The target was a DUF1818 domain-containing protein from Cyanobacteriota: MSRILKSGEGWRLGWDATASEFKGLVGGNDWAIELTEEEWNDFRRLSDQLHEALQQIAQELMDEERISCELESDRIWLEAEGFPNAYSLRLIVQSGRRAEGYWENALELRQALNTIEGF

The starting binder was a 121-residue nanobody (VHH): EVQLLESGGGLVQPGGSLRLSCAASGFTIGDYSMSWVRQAPGKGPEWVSGIENKIDITYYAASVKGRFTISRDNSKNTLYLQMNSLRAEDTAVYYCARDEGFVSKGGGGPRGQGTLVTVSS

Co-folded model of the target and the binder:
Amino acid sequence: MSRILKSGEGWRLGWDATASEFKGLVGGNDWAIELTEEEWNDFRRLSDQLHEALQQIAQELMDEERISCELESDRIWLEAEGFPNAYSLRLIVQSGRRAEGYWENALELRQALNTIEGF
Amino acid sequence: EVQLLESGGGLVQPGGSLRLSCAASGFTIGDYSMSWVRQAPGKGPEWVSGIENKIDITYYAASVKGRFTISRDNSKNTLYLQMNSLRAEDTAVYYCARDEGFVSKGGGGPRGQGTLVTVSS
């Protein structure tokens, strides 16, 4: 069992497998959203899918075209907007409670999210 | 035989809304990525929006983000484009296009004959 905390410019992530309901935390400098394990798993999966979608569509676009990509699950809605190497991310939790978060640059956040193993 | 048939175009005032439909036949729409492309008079084609196969990741050009929504109904084998807050620069013939894997701006696959949208006072 371990508690994991990571942070960078404009983002922070937490994971505590011993928590009873909200095992995950995502946030920025002055805000945070607690996530259930299912919401956390959705967030990781959808953020990876949107990252790959931005990489793929950039191969088909002229240089410097800004693109918005959106994806949702039953529990969250996620939007990535910008460029493959510099994009914002917006999260809306919609699983019976409502919370919204925004990161102006999500590239480091996604990389850090992939280093946290969901137990 | 693969066919795509766009409909729903028309004349609207600025600020108005239209919903375009694209009925697909000869293939299952959910198995392919799909795009909307538009062409204004005297201009080259402009990609507007796309949706991935199998999962519903949607994509939007900056010029339409927040105003247009792409969707599909697999049970009706139909692609949609909901257009809100229409502007004069949205005037164009709109085509739906089947992409050849992931969203490719409709450049490699079948497209329909288009439906005209005119936004004018």

The site comprised a helical face of the target, including Ala53, Ile57 and Leu61, and a strand running from Ile67 to Leu71. The nanobody's CDR2 and adjoining framework paired with the strand through backbone hydrogen bonds, while CDR3 lay against the helical face. Residues are numbered sequentially along each chain, not by an antibody scheme. All structures were computer models, and effects on binding were predicted from them rather than measured. Each variant was compared with the baseline, the best design up to that point.

Phe102Ser, in CDR3, gave a predicted gain and became the baseline. Phenylalanine had rested against target Gln56, whereas serine only grazed Glu60. The contacts did not explain the gain, although a small residue may have let the loop settle more easily.

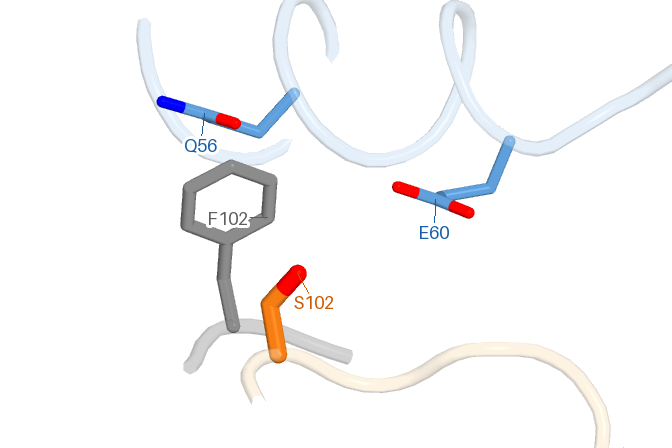
Phe102Ser beside target Gln56 and Glu60, with the old side chain in gray, the new one in orange and target residues in blue. Only one of the repeated predictions is pictured each time, with dashes for its possible hydrogen bonds; the text goes by what most predictions agree on, which may be fewer bonds.

Thr58Lys, in CDR2, increased predicted affinity and was carried forward. The backbone hydrogen bond to target Glu70 persisted, and the longer side chain now also lay against that glutamate. Its positive charge probably suited the acidic neighbor, though no salt bridge was seen.

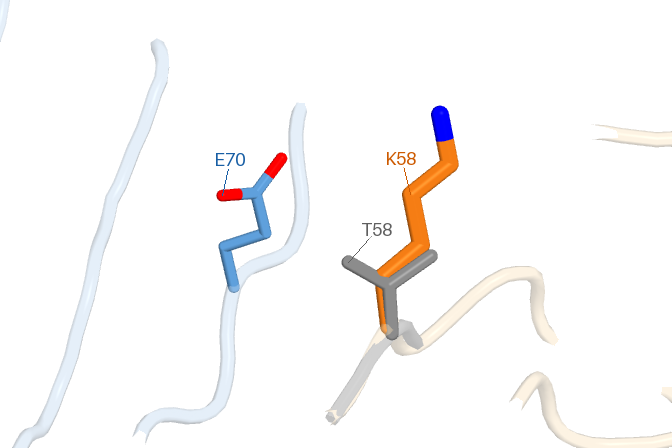
Thr58Lys with target Glu70.

Ile57Trp, in CDR2, made a far poorer predicted binder. Tryptophan kept the isoleucine's contacts with target Ala53 and Leu71 and reached Gln49, but binder Ile55 lost its packing against Leu71. The indole was probably too bulky for the space between helix and strand.

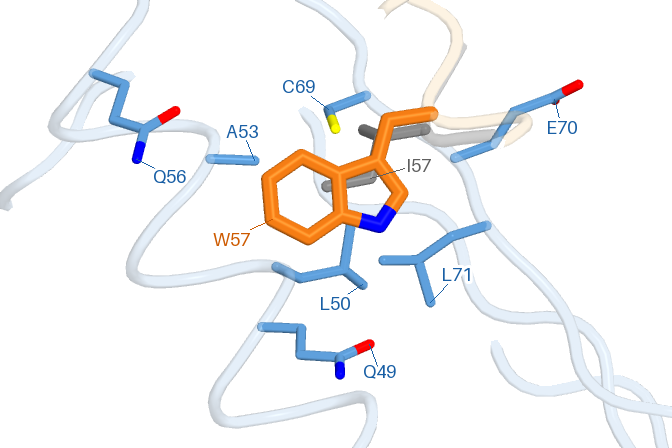
Ile57Trp among target residues including Gln49, Ala53 and Leu71.

Lys58Asp caused a large predicted loss. Lysine had both hydrogen-bonded through its backbone to target Glu70 and packed against it, but the aspartate variant could not be placed reliably on the target. Repulsion between the two carboxylates was a plausible cause.

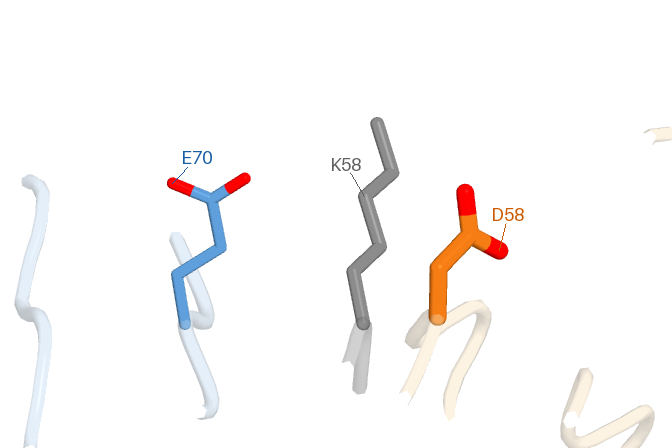
Lys58Asp with target Glu70.

With Asp56Phe/Lys58Thr/Val103Lys, predicted affinity decreased sharply. Binder position 56 stayed at the margin of target Glu70 and Leu71. Thr58 kept the backbone bond to Glu70 but gave up the packing, and CDR3 position 103 lost a faint contact with target Ile57. Reversing the earlier gain at position 58 probably contributed, but the variant did not separate the three effects.

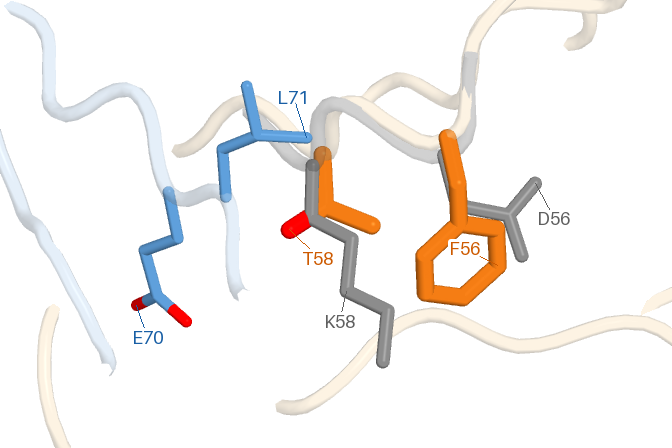
Lys58Thr and Asp56Phe with target Glu70 and Leu71.

Ile55Gln, in CDR2, left predicted affinity about the same, and the baseline was kept. The side chain exchanged a hydrophobic contact with target Leu71 for packing against polar Gln49, suggesting that one contact could substitute for the other.

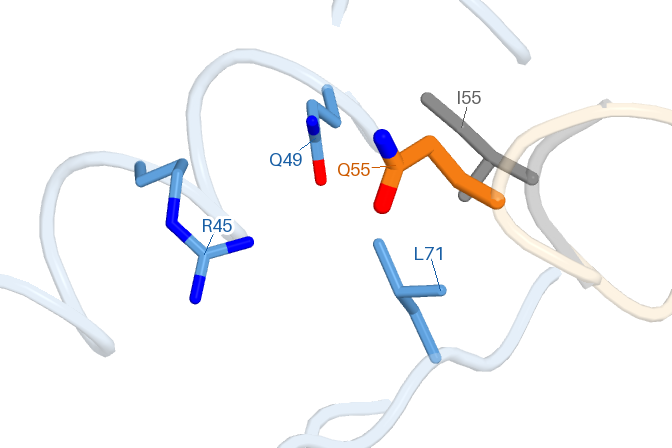
Ile55Gln with target Arg45, Gln49 and Leu71.

Asp56Gly/Lys105Tyr/Gly106Leu was a better predicted binder, and all three substitutions entered the baseline. In CDR3, Lys105 had packed against target Leu61 and formed salt bridges with Asp63 and Glu65, whereas tyrosine found no lasting partner. Leu106 newly brushed target Glu60 and Leu61, and Gly56, like the aspartate, only skimmed Glu70 and Leu71. Elsewhere, binder Ser104 gained a backbone hydrogen bond to target Glu60. A rearranged CDR3 or the removal of negative charge near Glu70 may have outweighed the lost salt bridges, but no single substitution could be credited.

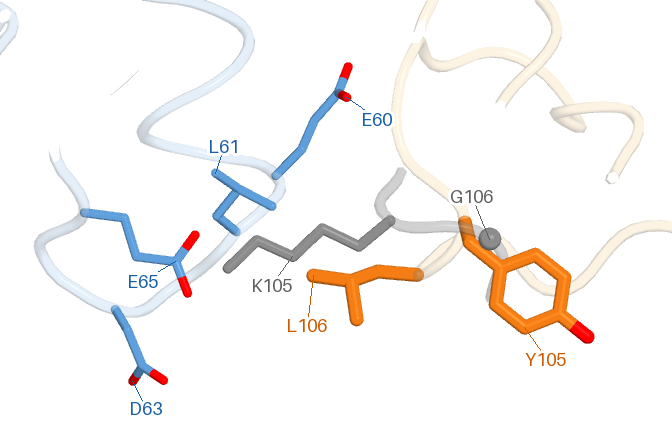
Lys105Tyr and Gly106Leu with target Glu60, Leu61, Asp63 and Glu65.

Ile55Trp/Ile57His/Tyr59Pro produced a large predicted loss, and no dependable complex was modelled. In the baseline, these three CDR2 side chains had together covered target Gln49, Leu50, Ala53, Ile57, Cys69 and Leu71. Histidine may have been too polar for this mostly hydrophobic surface, and proline, which lacks an amide hydrogen and restricts the backbone, may have distorted the paired strand. Their individual effects, and that of the tryptophan, were unresolved.

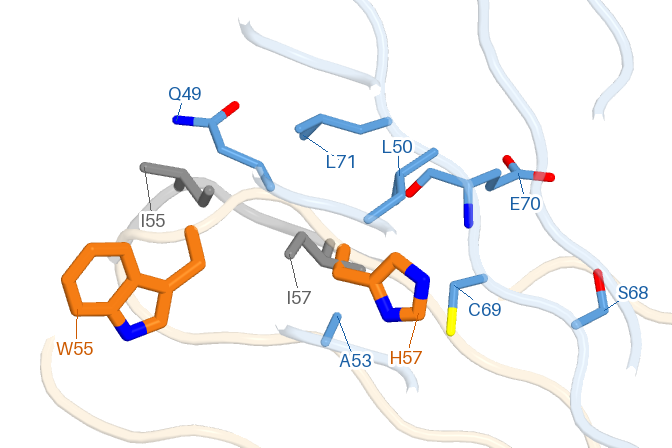
Ile55Trp and Ile57His laid onto the baseline pose, near target Gln49, Leu50, Ala53 and Leu71.

Val103Lys alone made no appreciable difference to predicted affinity and was not retained. Valine had packed against target Ile57 and made a backbone hydrogen bond to Glu60, while lysine only glanced off Glu60 and Met62. Binder Ser102 and Ser104 also lost their contacts with Glu60. These losses did not account for the neutral outcome, which suggested that this particular CDR3 arrangement was dispensable.

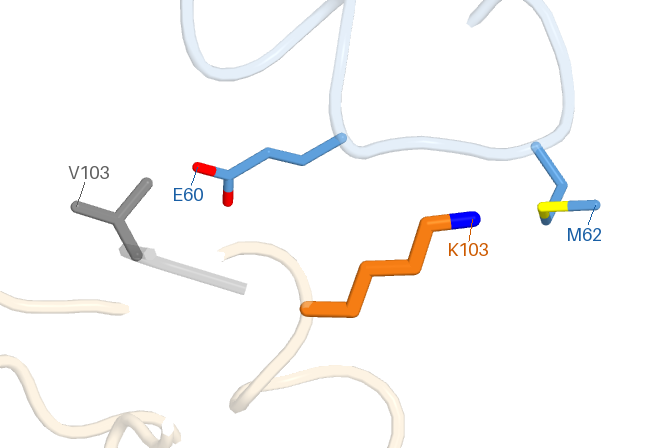
Val103Lys with target Glu60 and Met62, the baseline binder laid onto the variant's pose.

Ile55Asp/Ser102Phe/Ser104Gly was a much poorer predicted binder, and its position on the target was uncertain. It placed a carboxylate where isoleucine had met target Gln49 and Leu71, and replaced both serines that had engaged Glu60. Charge beside the leucine, the return of the less favorable Phe102 and added flexibility from glycine could each have contributed.

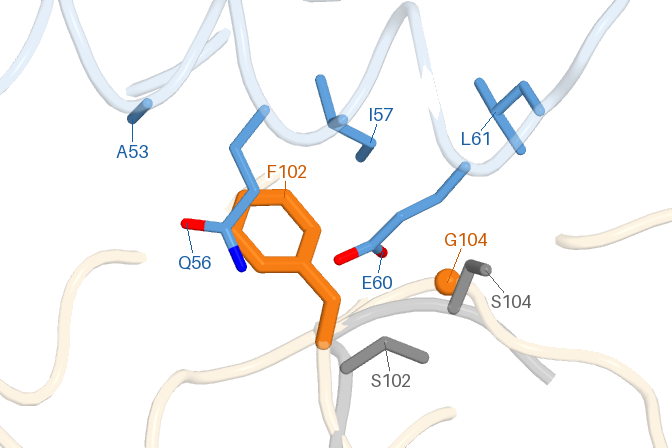
Ser102Phe and Ser104Gly laid onto the baseline pose, near target Gln56, Ile57, Glu60 and Leu61.

Lys58His/Ser102Tyr/Leu106Ile decreased predicted affinity. His58 preserved both the backbone bond and the packing with target Glu70. Tyr102 replaced the serine's packing against Glu60 with a backbone hydrogen bond and reached target Ala53 and Gln56, while Ile106 lost the leucine's light contacts. The contacts gave no clear explanation, although histidine's weaker positive charge and an aromatic ring at position 102 were both plausible costs.

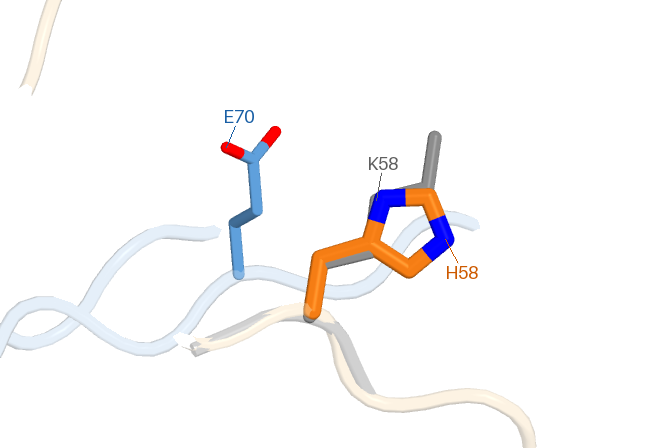
Lys58His with target Glu70.

Asn53Gly/Ile55Asn/Ser102Tyr gave a predicted loss. Binder position 53, in CDR2, had no stable target contact before or after. Asn55 kept only a tenuous hold on target Gln49 and Leu71, although binder Ile57 now reached Gln49. Tyr102 leaned on target Gln56 instead of Glu60, as the original phenylalanine had. Looser packing at position 55 or the ring at 102 may have been responsible, but neither was isolated.

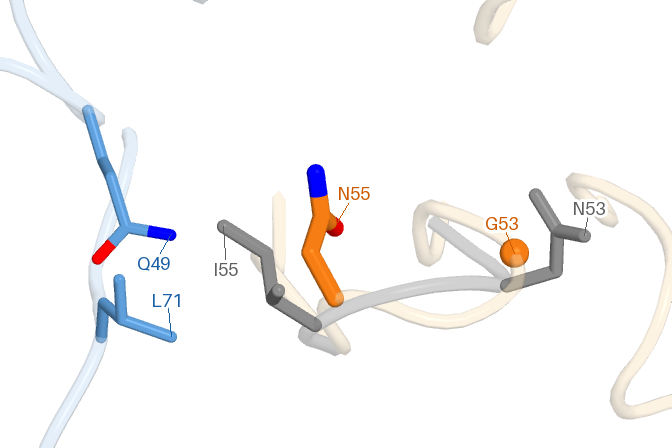
Ile55Asn and Asn53Gly with target Gln49 and Leu71.

Ile55Tyr/Ser102Lys/Ser104His made a poorer predicted binder. Tyr55 still lay against target Gln49 and Leu71, and Lys102 against Glu60, without a salt bridge. His104 traded the backbone hydrogen bond to Glu60 for packing with target Leu61. Because Val103Lys had lost that bond without penalty, the contacts alone did not explain the decrease.

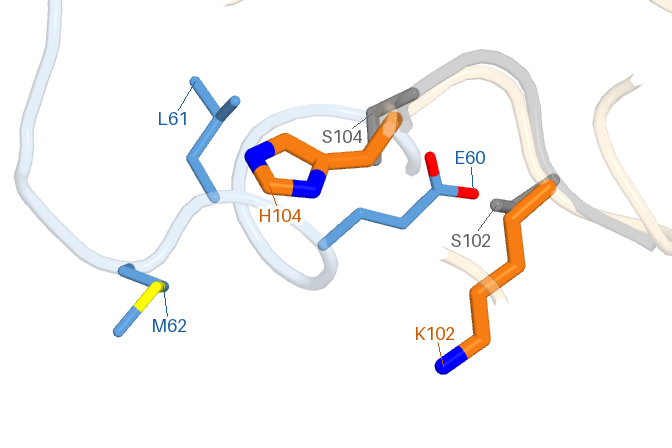
Ser104His and Ser102Lys with target Glu60, Leu61 and Met62.

Tyr59Phe left predicted affinity essentially unchanged, and tyrosine stayed in the baseline. Phenylalanine covered the same target residues, Ala53, Ile57 and Cys69, implying that the ring mattered more than the hydroxyl on this nonpolar patch. Binder Ser102 lost its packing against target Glu60 at no evident cost.

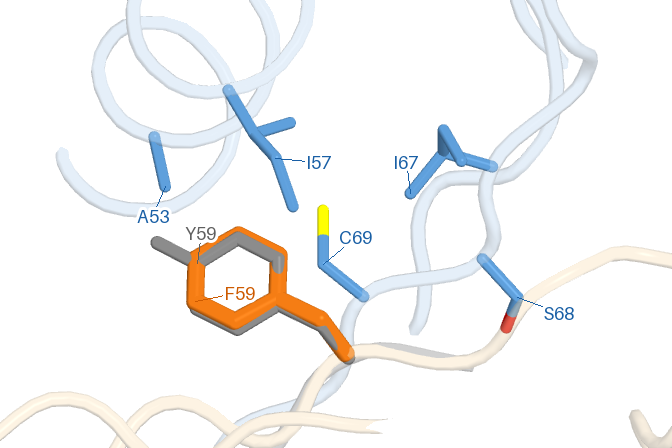
Tyr59Phe among target residues including Ala53, Ile57 and Cys69.

Ile57Arg greatly decreased predicted affinity. Isoleucine had nestled against target Leu50, Ala53 and Leu71, whereas the arginine variant yielded no trustworthy bound structure. A long, charged side chain probably fitted this hydrophobic recess poorly, consistent with the size limit suggested by tryptophan.

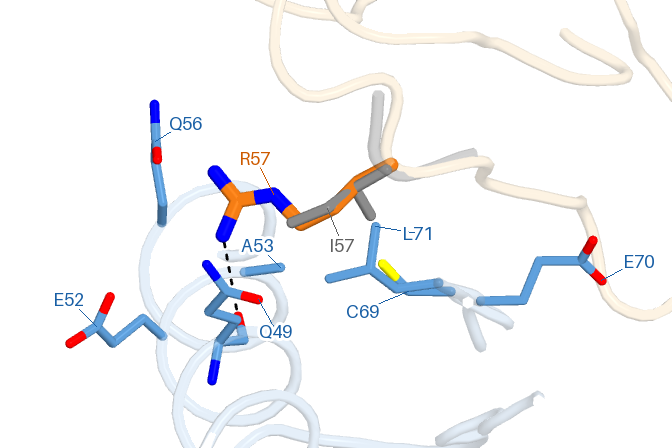
Ile57Arg among target residues including Gln49, Glu52, Ala53 and Leu71.

Gly56Ile/Ile57Asp/Ser102Asn brought a large predicted loss and left the binding mode unresolved. Burying aspartate against target Leu50, Ala53 and Leu71 was a likely cause. However, isoleucine could also have strained the CDR2 backbone where glycine had been, and the replacement of Ser102 beside target Glu60 could not be discounted.

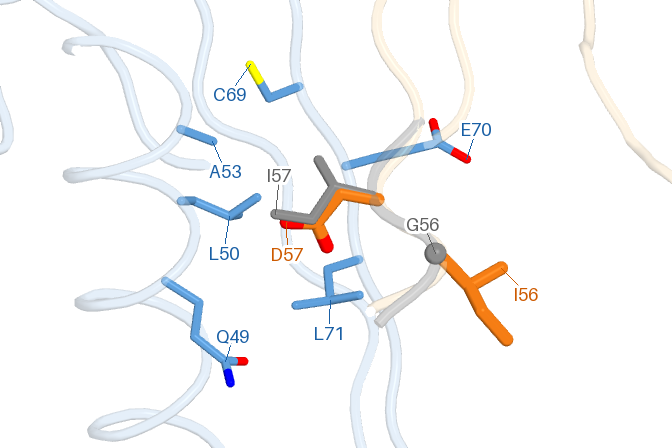
Ile57Asp and Gly56Ile laid onto the baseline pose, near target Leu50, Ala53, Glu70 and Leu71.

Lys58Arg was a comparable predicted binder and did not displace the baseline. Arginine maintained the backbone bond and packing with target Glu70 and added a salt bridge to it. The extra interaction brought no clear benefit, suggesting that either long, positively charged side chain was sufficient.

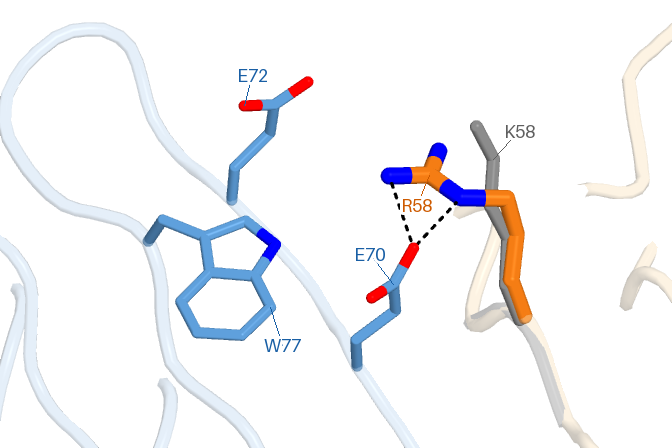
Lys58Arg with target Glu70, Glu72 and Trp77.

The best design overall carried Asp56Gly/Thr58Lys/Phe102Ser/Lys105Tyr/Gly106Leu. It was a far better predicted binder than the starting nanobody, and its interface was modelled with moderate confidence. Its sequence was: EVQLLESGGGLVQPGGSLRLSCAASGFTIGDYSMSWVRQAPGKGPEWVSGIENKIGIKYYAASVKGRFTISRDNSKNTLYLQMNSLRAEDTAVYYCARDEGSVSYLGGGPRGQGTLVTVSS

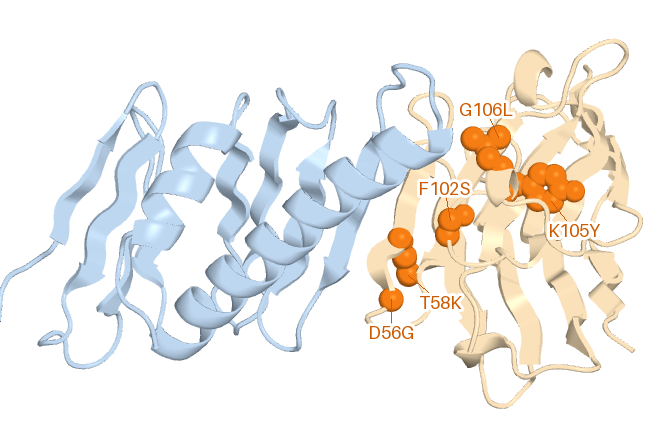
The whole final complex, with the target in pale blue, the binder in pale orange and side chains that differ from the start as orange spheres.

The predictions favored a binder that paired its backbone with the target strand and adjoining loop, with Lys58, Tyr60 and Ala62 bonded to target Glu70, Ser68 and Arg66, respectively. Beside this pairing, they favored a compact hydrophobic residue at binder position 57, an aromatic ring at 59, and lysine or arginine at 58, facing Glu70. Position 55 accepted glutamine as well as isoleucine. In the framework, Trp47 covered target Ile57 and Ile67, and Lys65 formed salt bridges with Glu79 and Glu81, although neither was varied.

In CDR3, binder residues 102 to 104 met target Glu60. Serine was preferred to phenylalanine at 102, but position 103 accepted valine or lysine, and individual contacts in this loop appeared expendable. The predictions argued most strongly against bulk or charge at binder position 57 and an acidic residue at 58. Proline at 59 and aspartate at 55 were also suspect, though each was tested only in combination.